Walking a Minibinder Across the Surface of a DUF2007 Domain-Containing Protein

The target is a DUF2007 domain-containing protein from Bacteroidota, and the binder is a 69-residue minibinder made of helices. Everything here is in silico: the structures are modelled, and the outcomes are predictions drawn from a model's view of the interface, not measurements.

Target sequence: MSLPNLVIIYSGTELTANLLKVELEKSGIASYIRNDFNSGLMAGFSGGTPSVVDLCVEEKDVAQAEPIVNEFIEINKD
Starting binder sequence: SPEMERVGGAYAEASEIFEKRLAREGKISDESVRRTVNRVFAENGLSQYAPIIARFLVKKMKYLLRKMQ

Predicted structure:
Amino acid sequence: MSLPNLVIIYSGTELTANLLKVELEKSGIASYIRNDFNSGLMAGFSGGTPSVVDLCVEEKDVAQAEPIVNEFIEINKD
Amino acid sequence: SPEMERVGGAYAEASEIFEKRLAREGKISDESVRRTVNRVFAENGLSQYAPIIARFLVKKMKYLLRKMQ
């Protein structure tokens, strides 16, 4: 079996990605956090440590995950 | 990271408590959320995260209450 097709559904801090991962697990959706090492472009810009990570799901789960992700983002806008 | 996984576990524990309480009572207070999160996170050695998690959970619970109305 080839590697599953993973789709990035959310990018943010490691903290918020882990909270969203818990929310997805409540709905039975497996998800995976992947560190984004492209911080070199941002590091030349800032003195802090970049901490953007990607949260991914398998392609088959994207449709179920998207409303959960959208709700999570909406909650955090307030 | 292993620390963030532990934070996720503590969040899941606290969130379950509040989801059950919301389902049973149909209401929840900011103070109750803050007390429970402080306790759960302190018990897990994660007290530094309690304020930010409590703020998020208050927002989530109020969002869910608005959707029910």
């Amino acid at each position: 079996m080839s590697l599953p097709n993973l789709v990035i559904i959310y990018s943010g801090t490691e903290l918020t990605a882990n909270l969203l991962k818990v929310e997805l697990e409540k709905s039975g959706i497996a998800s995976y956090i992947r560190n984004d090492f492209n911080s070199g472009l941002m590091a030349g810009f800032s003195g802090g440590t970049p901490s953007v990570v990607d949260l991914c799901v398998e392609e088959k789960d994207v449709a179920q995950a998207e409303p959960i992700v959208n709700e999570f983002i909406e909650i955090n806008k307030d | 990271s292993p620390e963030m996984e532990r934070v996720g576990g503590a969040y899941a524990e606290a969130s379950e408590i509040f989801e059950k309480r919301l389902a049973r009572e149909g209401k929840i207070s900011d103070e109750s959320v803050r007390r429970t999160v402080n306790r759960v996170f302190a018990e897990n050695g994660l007290s530094q995260y309690a304020p930010i998690i409590a703020r998020f959970l208050v927002k989530k619970m109020k969002y869910l209450l608005r959707k029910m109305q």

The binder covers two stretches of the target. One, from E14 to K26, is helical and offers a greasy strip (L15, L19, V22) flanked by charged E14, E23 and K26. The other, from E71 to D78, offers F72 and I75 among the acidic residues E71, E74 and D78. In the starting design, helix 1 of the binder lays M4 on E14 and L15, and Y11 on L19, V22 and E23. S1 hydrogen-bonds to E14, S15 hydrogen-bonds to K26, and E19 forms a salt bridge with K26. From helix 3, I52 touches L15, I53 touches L19, and F56 reaches L19, F72, I75 and N76. K59 lies near D78, K60 pairs with E23, and Y63 covers E71 and I75. This design is the first reference. Each mutant is compared with the reference of the moment, and replaces it only if predicted to be better.

Flagging M4V, G8S and K60L: probably looser than the reference, by prediction. V4 still covers E14 and L15 and adds N18, while S8, also on helix 1, now touches N18. On helix 3, L60 keeps I75 but cannot pair with the target's E23. Losing that charge pair is a plausible reason, though the three mutations are not separated. The reference stays.

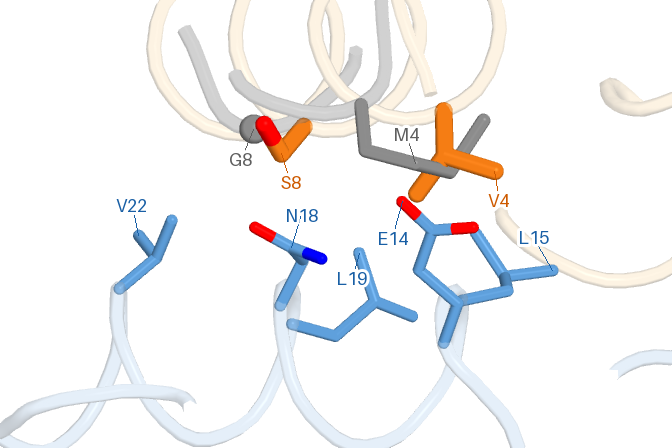
M4V and G8S beside target residues E14, L15, N18, L19 and V22, with old side chains in gray, new ones in orange and the target in blue. Throughout, dashed lines are the polar contacts of just the one model drawn; the text goes by what most predictions agree on, which may be fewer bonds.

If R6L and G8A are engineered into this binder, the target is predicted to find it a tighter partner. Both positions are on helix 1. Residue 6 has no steady target contact before or after, and A8 only grazes N18 and V22, where G8 grazed V22. The contacts are too slight to explain the gain or to say which mutation earns it. Both are carried forward into the new reference.

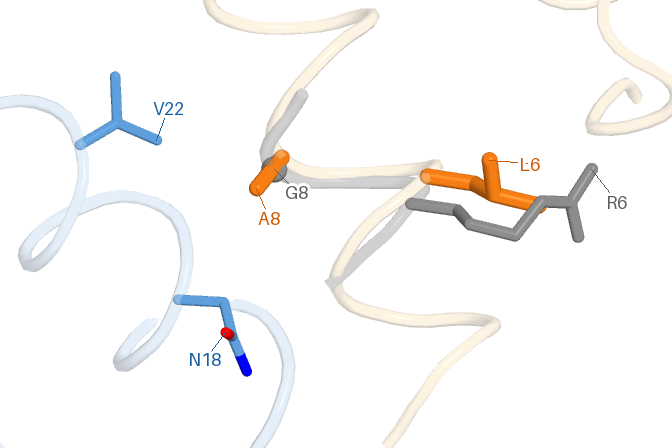
G8A and R6L, with target residues N18 and V22.

The I53Y and R66E substitutions are predicted to reduce affinity for the target, and by a lot. On helix 3, I53 rests on L19. Y53 keeps that contact, adds L15 and hydrogen-bonds to L15's backbone, while Y63 gains a hydrogen bond to E71. Residue 66 touches nothing steadily in either form. On paper the mutant has more contacts, so they don't explain the drop. The reference stays.

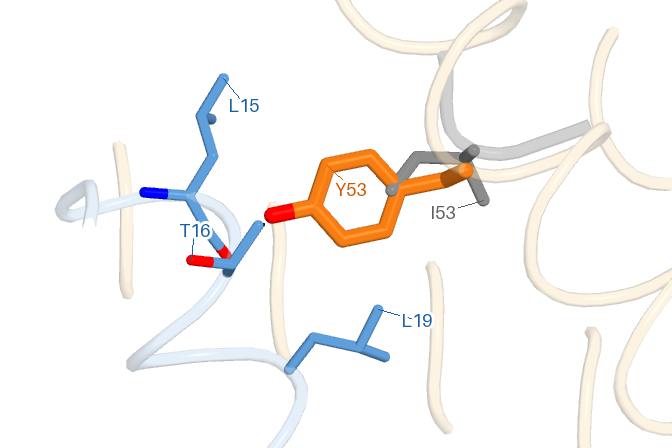
I53Y, with target residues L15, T16 and L19.

So here's the deal with the M4S, S15A and K60L variant: it is predicted to bind the target much worse. The model no longer settles on a trustworthy placement, so there are no new contacts to read. What can be said is what the old side chains did: M4 covered E14 and L15, S15 hydrogen-bonded to K26, and K60 paired with E23. Serine, alanine and leucine cannot replace those roles like for like, which may be why the pose is lost. The reference stays.

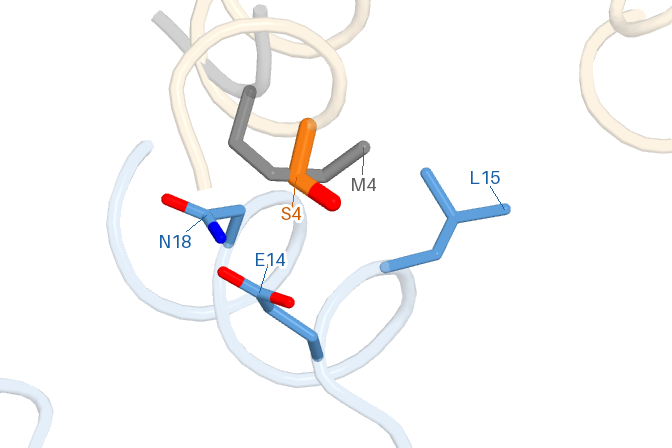
M4S, with target residues E14, L15 and N18.

S1R and Y63M / the target: no effect, by prediction. R1, in the loop before helix 1, loses S1's hydrogen bond to E14. On helix 3, M63 still covers E71 and I75, though not E74, and nearby K59 now touches I75. Methionine is large and flexible enough to keep much of tyrosine's cover, which may be why little changes. With no gain, the reference stays.

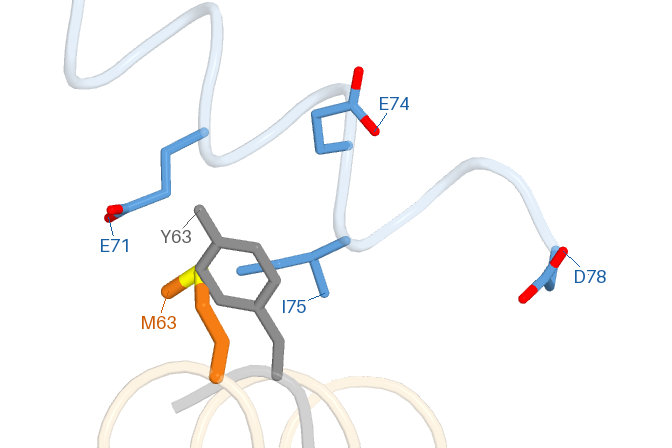
Y63M, with target residues E71, E74, I75 and D78.

Flagging K59F and R66M: probably much looser than the reference, by prediction. Both sit on helix 3. K59 lies against D78, while F59 turns to I75 instead; residue 66 again touches nothing steadily. Elsewhere E19 rests on K26 and R55 forms a salt bridge with D78. One inference is that a positive side chain suits the acidic neighbourhood of D78 better than an aromatic one, but R66M also removes a positive charge. The reference stays.

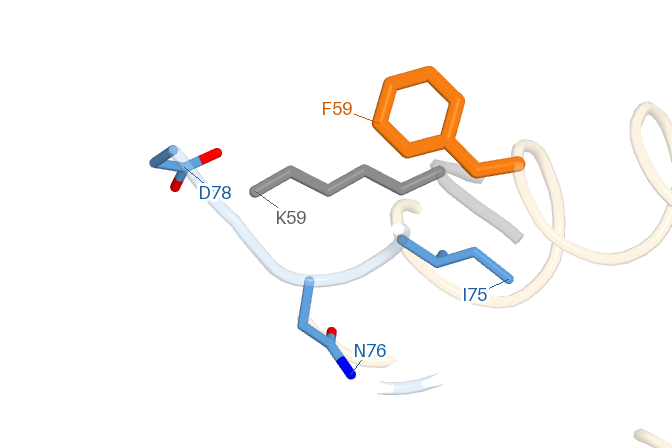
K59F, with target residues I75, N76 and D78.

If S1H and K60L are engineered into this binder, the target is predicted to find it a looser partner. H1 rests on E14 where S1 hydrogen-bonded to it. L60 only grazes E23 and I75, where K60 paired with the first and covered the second. Meanwhile K59 hydrogen-bonds to D78's backbone and Y63 to E71, without rescuing the mutant. The lost charge pair with E23 is again a reasonable suspect, but S1H shares the blame. The reference stays.

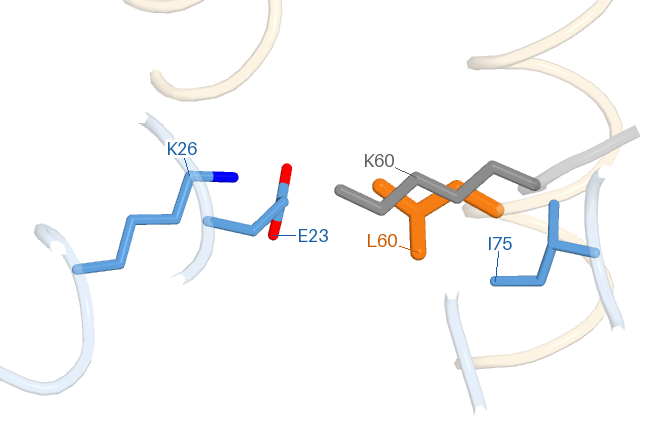
K60L, with target residues E23, K26 and I75.

The P2S, E31R and S32T substitutions are predicted to enhance affinity for the target. P2 is at the start of helix 1, and E31 and S32 are on helix 2. None has a steady target contact before or after, so the contacts don't explain the gain. An effect on the binder's own fold is possible, but nothing here shows it. All three are carried forward, and the reference now includes them alongside L6 and A8.

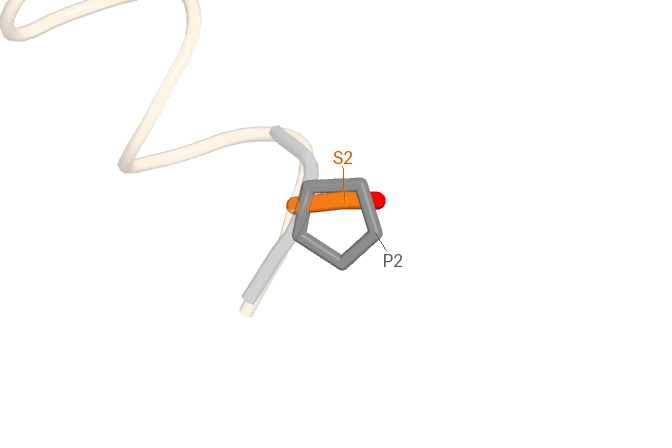
P2S, with no target residue close enough to be drawn.

So here's the deal with the A8V, F56M and K60H variant: it is predicted to bind the target worse. V8 covers N18 and V22 more fully than A8 did. On helix 3, M56 keeps L19 and F72 but gives up I75 and N76, and H60 merely grazes E23 and I75. S1 also loses its hydrogen bonds to E14. Histidine is a weaker positive partner for E23 than lysine, which may contribute, though the mutations came together. The reference stays.

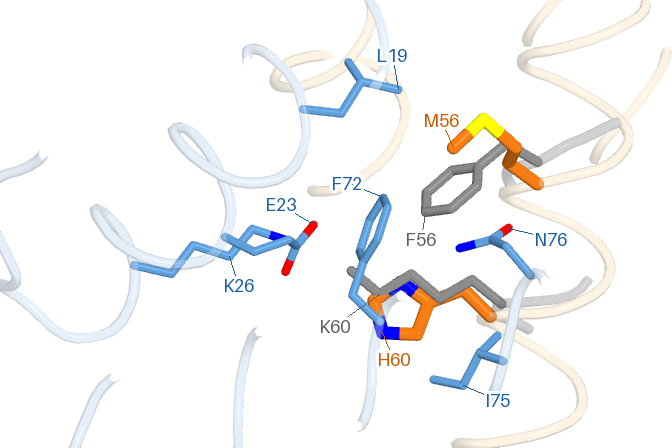
F56M and K60H, with target residues L19, E23, K26, F72, I75 and N76.

A12N and Y63N / the target: unfavorable, by prediction. On helix 1, N12 touches V22 more firmly than A12 did. On helix 3, N63 only grazes I75 and loses E71. K59 picks up contacts with I75 and D78, but F56 lets go of L19. Asparagine is small and polar, so it probably covers this spot less well than tyrosine. A12N could also be costly, since it sets a polar group against a greasy valine. The reference stays.

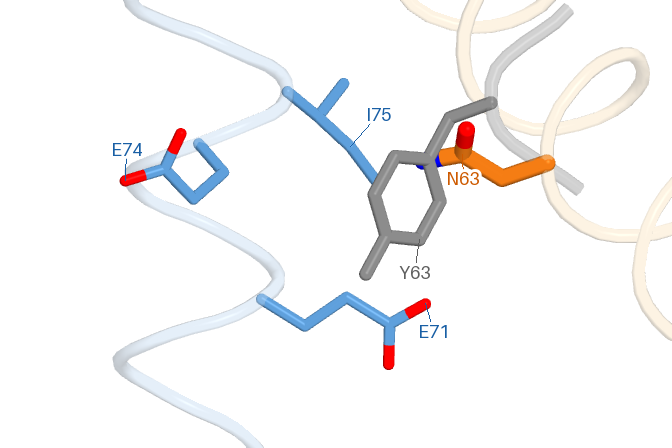
Y63N, with target residues E71, E74 and I75.

Flagging M4H, Y11V and Y63R: probably much looser than the reference, by prediction. H4 keeps E14 and L15 and adds a hydrogen bond to E14. V11, on helix 1, keeps L19 but loses V22 and the hydrogen bond to E23. R63 holds I75 and forms a salt bridge with D78, but leaves E71. Hydrogen bonds from S1 to E14 and from S15 to K26 also disappear. Valine is smaller than tyrosine and has no hydroxyl, so Y11V is a likely contributor, though not an isolated one. The reference stays.

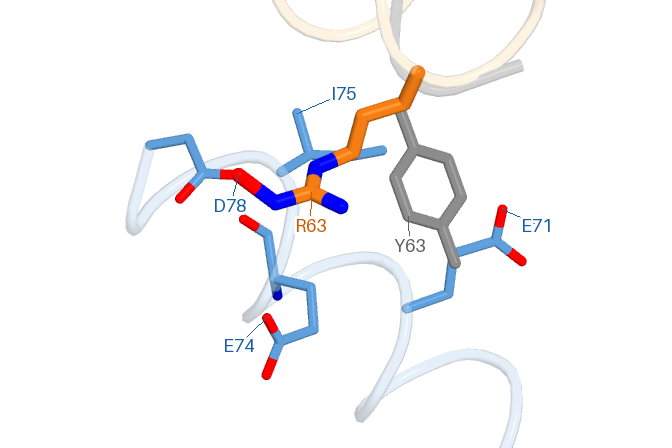
Y63R, with target residues E71, E74, I75 and D78.

If A8V, I53A and K59F are engineered into this binder, the target is predicted to find it a much looser partner. V8 covers N18 and V22, and F59 spreads over E71, F72 and I75. Against that, A53 only grazes L19, K60 drops I75, and S1 loses a hydrogen bond to E14. Alanine's small side chain probably leaves L19 poorly covered, but the mutations can't be told apart. The reference stays.

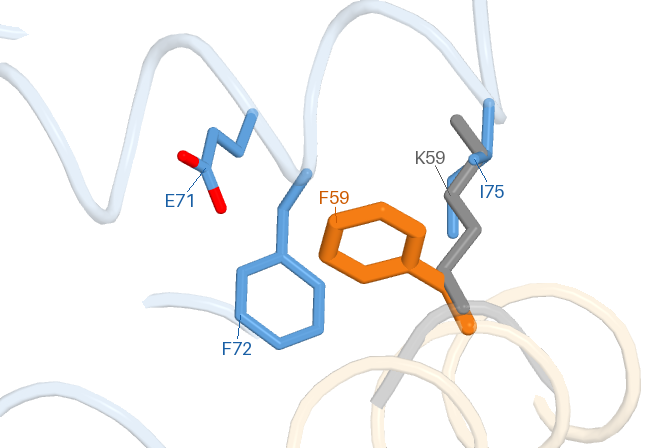
K59F, with the old binder laid onto the new pose, and target residues E71, F72 and I75.

The M4L and V7I substitutions are predicted to reduce affinity for the target. L4 stays on E14 but loses L15, while I7, also on helix 1, grazes L15 just as V7 did. S1's hydrogen bonds to E14 go, as does F56's contact with L19. Leucine is as greasy as methionine, so greasiness alone may not satisfy this spot; shape may matter too. The reference stays.

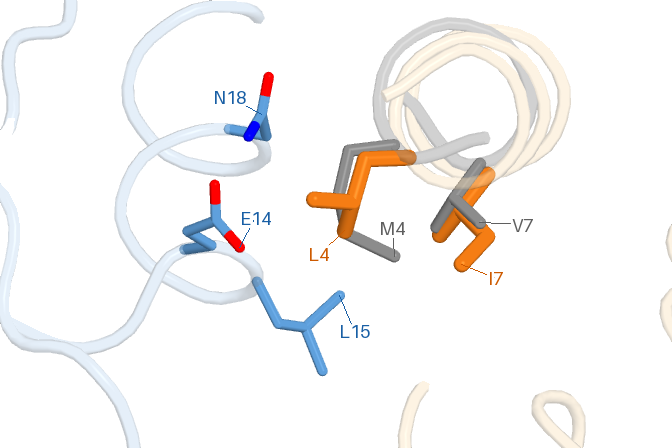
M4L and V7I, with target residues E14, L15 and N18.

So here's the deal with the M4N and S47E variant: it is predicted to bind the target worse. N4 touches E14 and hydrogen-bonds to it, but loses L15. Residue 47, on helix 3, has no steady target contact in either form. A polar side chain is a poor match for greasy L15, which probably explains part of the drop, although S47E is not ruled out. The reference stays.

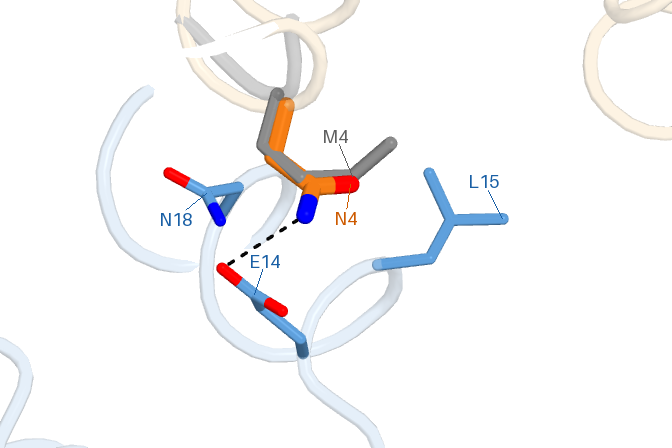
M4N, with target residues E14, L15 and N18.

K60F and Y63N / the target: strongly unfavorable, by prediction. F60 rests on E23 and I75, but an aromatic ring cannot replace lysine's salt bridge with E23. N63 hydrogen-bonds to E71 and still touches I75. The missing positive charge at 60 is the likelier reason, but N63 may add to the loss. The reference stays.

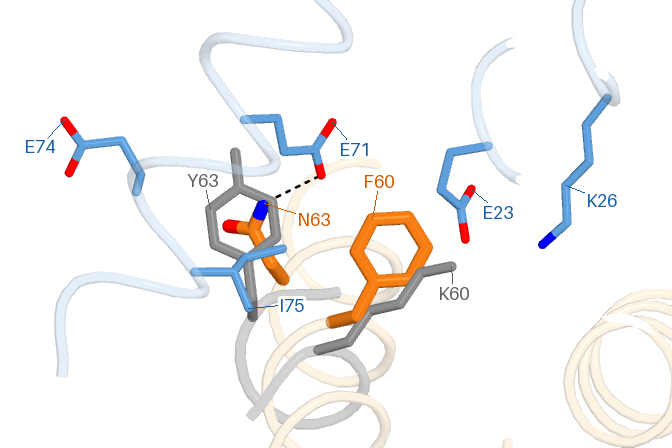
K60F and Y63N, with target residues E23, K26, E71, E74 and I75.

Flagging S1Q, M4I and A12L: probably looser than the reference, by prediction. Q1 loses S1's hydrogen bonds to E14. I4 reaches E14 and N18 but not L15, and L12 lies on K26, whose hydrogen bond with S15 is gone. A greasy leucine against a charged lysine is a doubtful trade, and may be part of the reason. The reference stays.

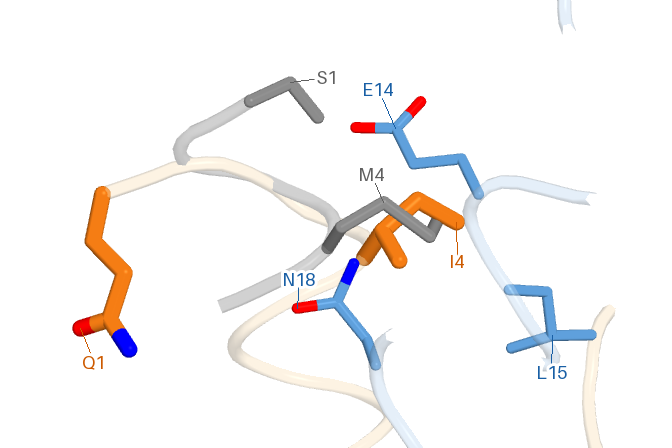
M4I and S1Q, with target residues E14, L15 and N18.

If S15D and L65E are engineered into this binder, the target is predicted to find it a tighter partner. S15 hydrogen-bonds to K26; D15 forms a salt bridge with it, at the price of sitting near the like-charged E23. E65, on helix 3, has no steady target contact, and neither did L65. A full negative charge opposite lysine is a sensible reason for the gain, though L65E may share the credit. Both are carried forward into the new reference.

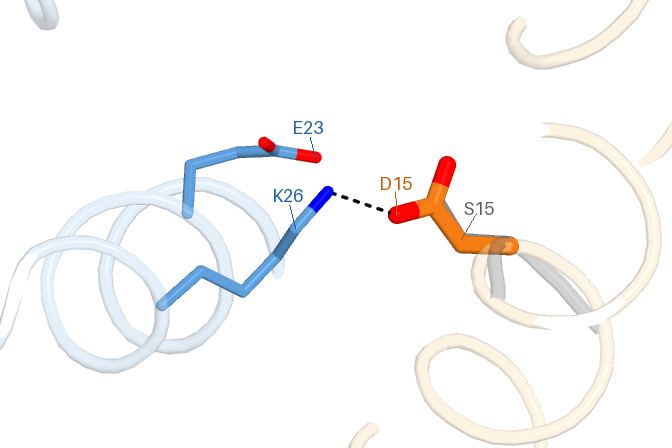
S15D, with target residues E23 and K26.

The A8G and F56H substitutions are predicted to be neutral with respect to affinity for the target. G8 still grazes V22 but not N18. H56 covers L19 and F72 and hydrogen-bonds to N76, while F56 covers F72, I75 and N76. Histidine is also aromatic, and its new hydrogen bond may make up for the lost contact with I75. With no gain, the reference stays.

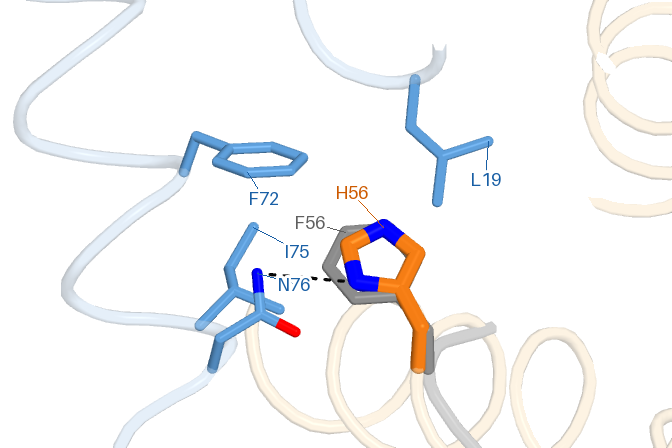
F56H, with target residues L19, F72, I75 and N76.

So here's the deal with the Y11W and F56D variant: it is predicted to bind the target much worse. The model finds no placement it trusts, so the new contacts can't be read. Y11 had covered L19 and V22 and hydrogen-bonded to E23, while F56 had covered F72, I75 and N76. A charged aspartate is a poor substitute for phenylalanine against greasy residues, though Y11W may also do harm. The reference stays.

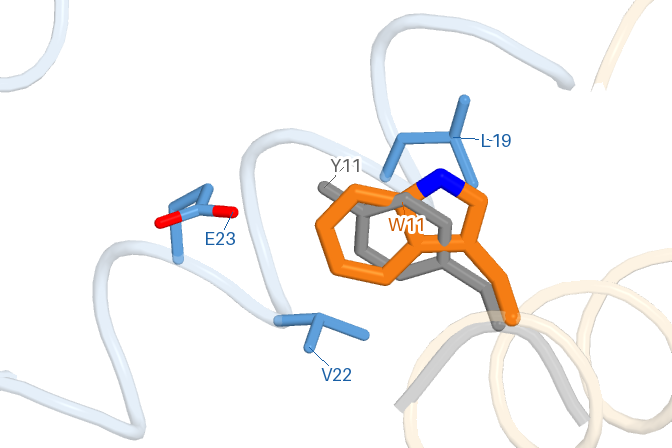
Y11W, with target residues L19, V22 and E23.

The overall best is therefore the reference carrying P2S, R6L, G8A, S15D, E31R, S32T and L65E, predicted to be far better than the starting design.

Final binder sequence: SSEMELVAGAYAEADEIFEKRLAREGKISDRTVRRTVNRVFAENGLSQYAPIIARFLVKKMKYLERKMQ

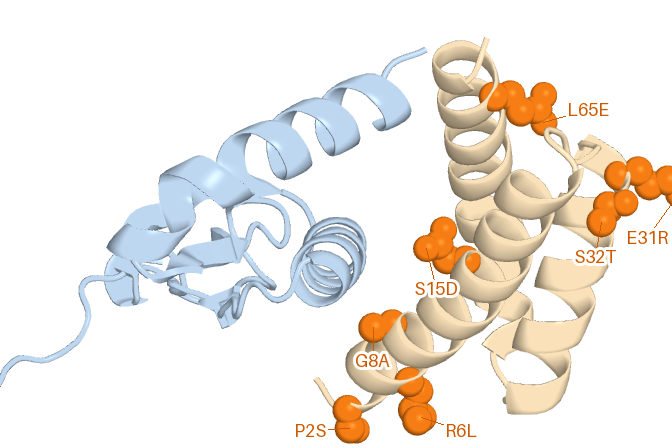
The whole final complex, with the target in pale blue, the binder in pale orange and the changed side chains as orange spheres.

What does this target want from a binder? The predictions favor keeping M4 over E14 and L15: every replacement tried, greasy or polar, came in a weaker mutant, though always with company. They favor K60, whose positive charge answers E23; leucine, histidine and phenylalanine all appeared in losing mutants. They also favor a negative charge at 15 to meet K26, alongside E19. Y11 looks worth keeping for L19, V22 and E23, and I53 for L19, since both larger and smaller replacements accompanied large drops.

At 56, an aromatic side chain seems to suit F72 and its neighbours: histidine held level, while methionine and aspartate came with losses. At 63, bulk over E71 and I75 seems to help: methionine held level, but asparagine and arginine did not. Phenylalanine at 59 is best avoided near D78, having come with a large drop both times. S1's hydrogen bonds to E14 look useful but not essential, since S1R came in a neutral mutant. Most of these lessons rest on mutations made together, so single changes would be the way to test them. Nor does a longer list of contacts guarantee a better prediction, and several helpful mutations touch the target barely or not at all.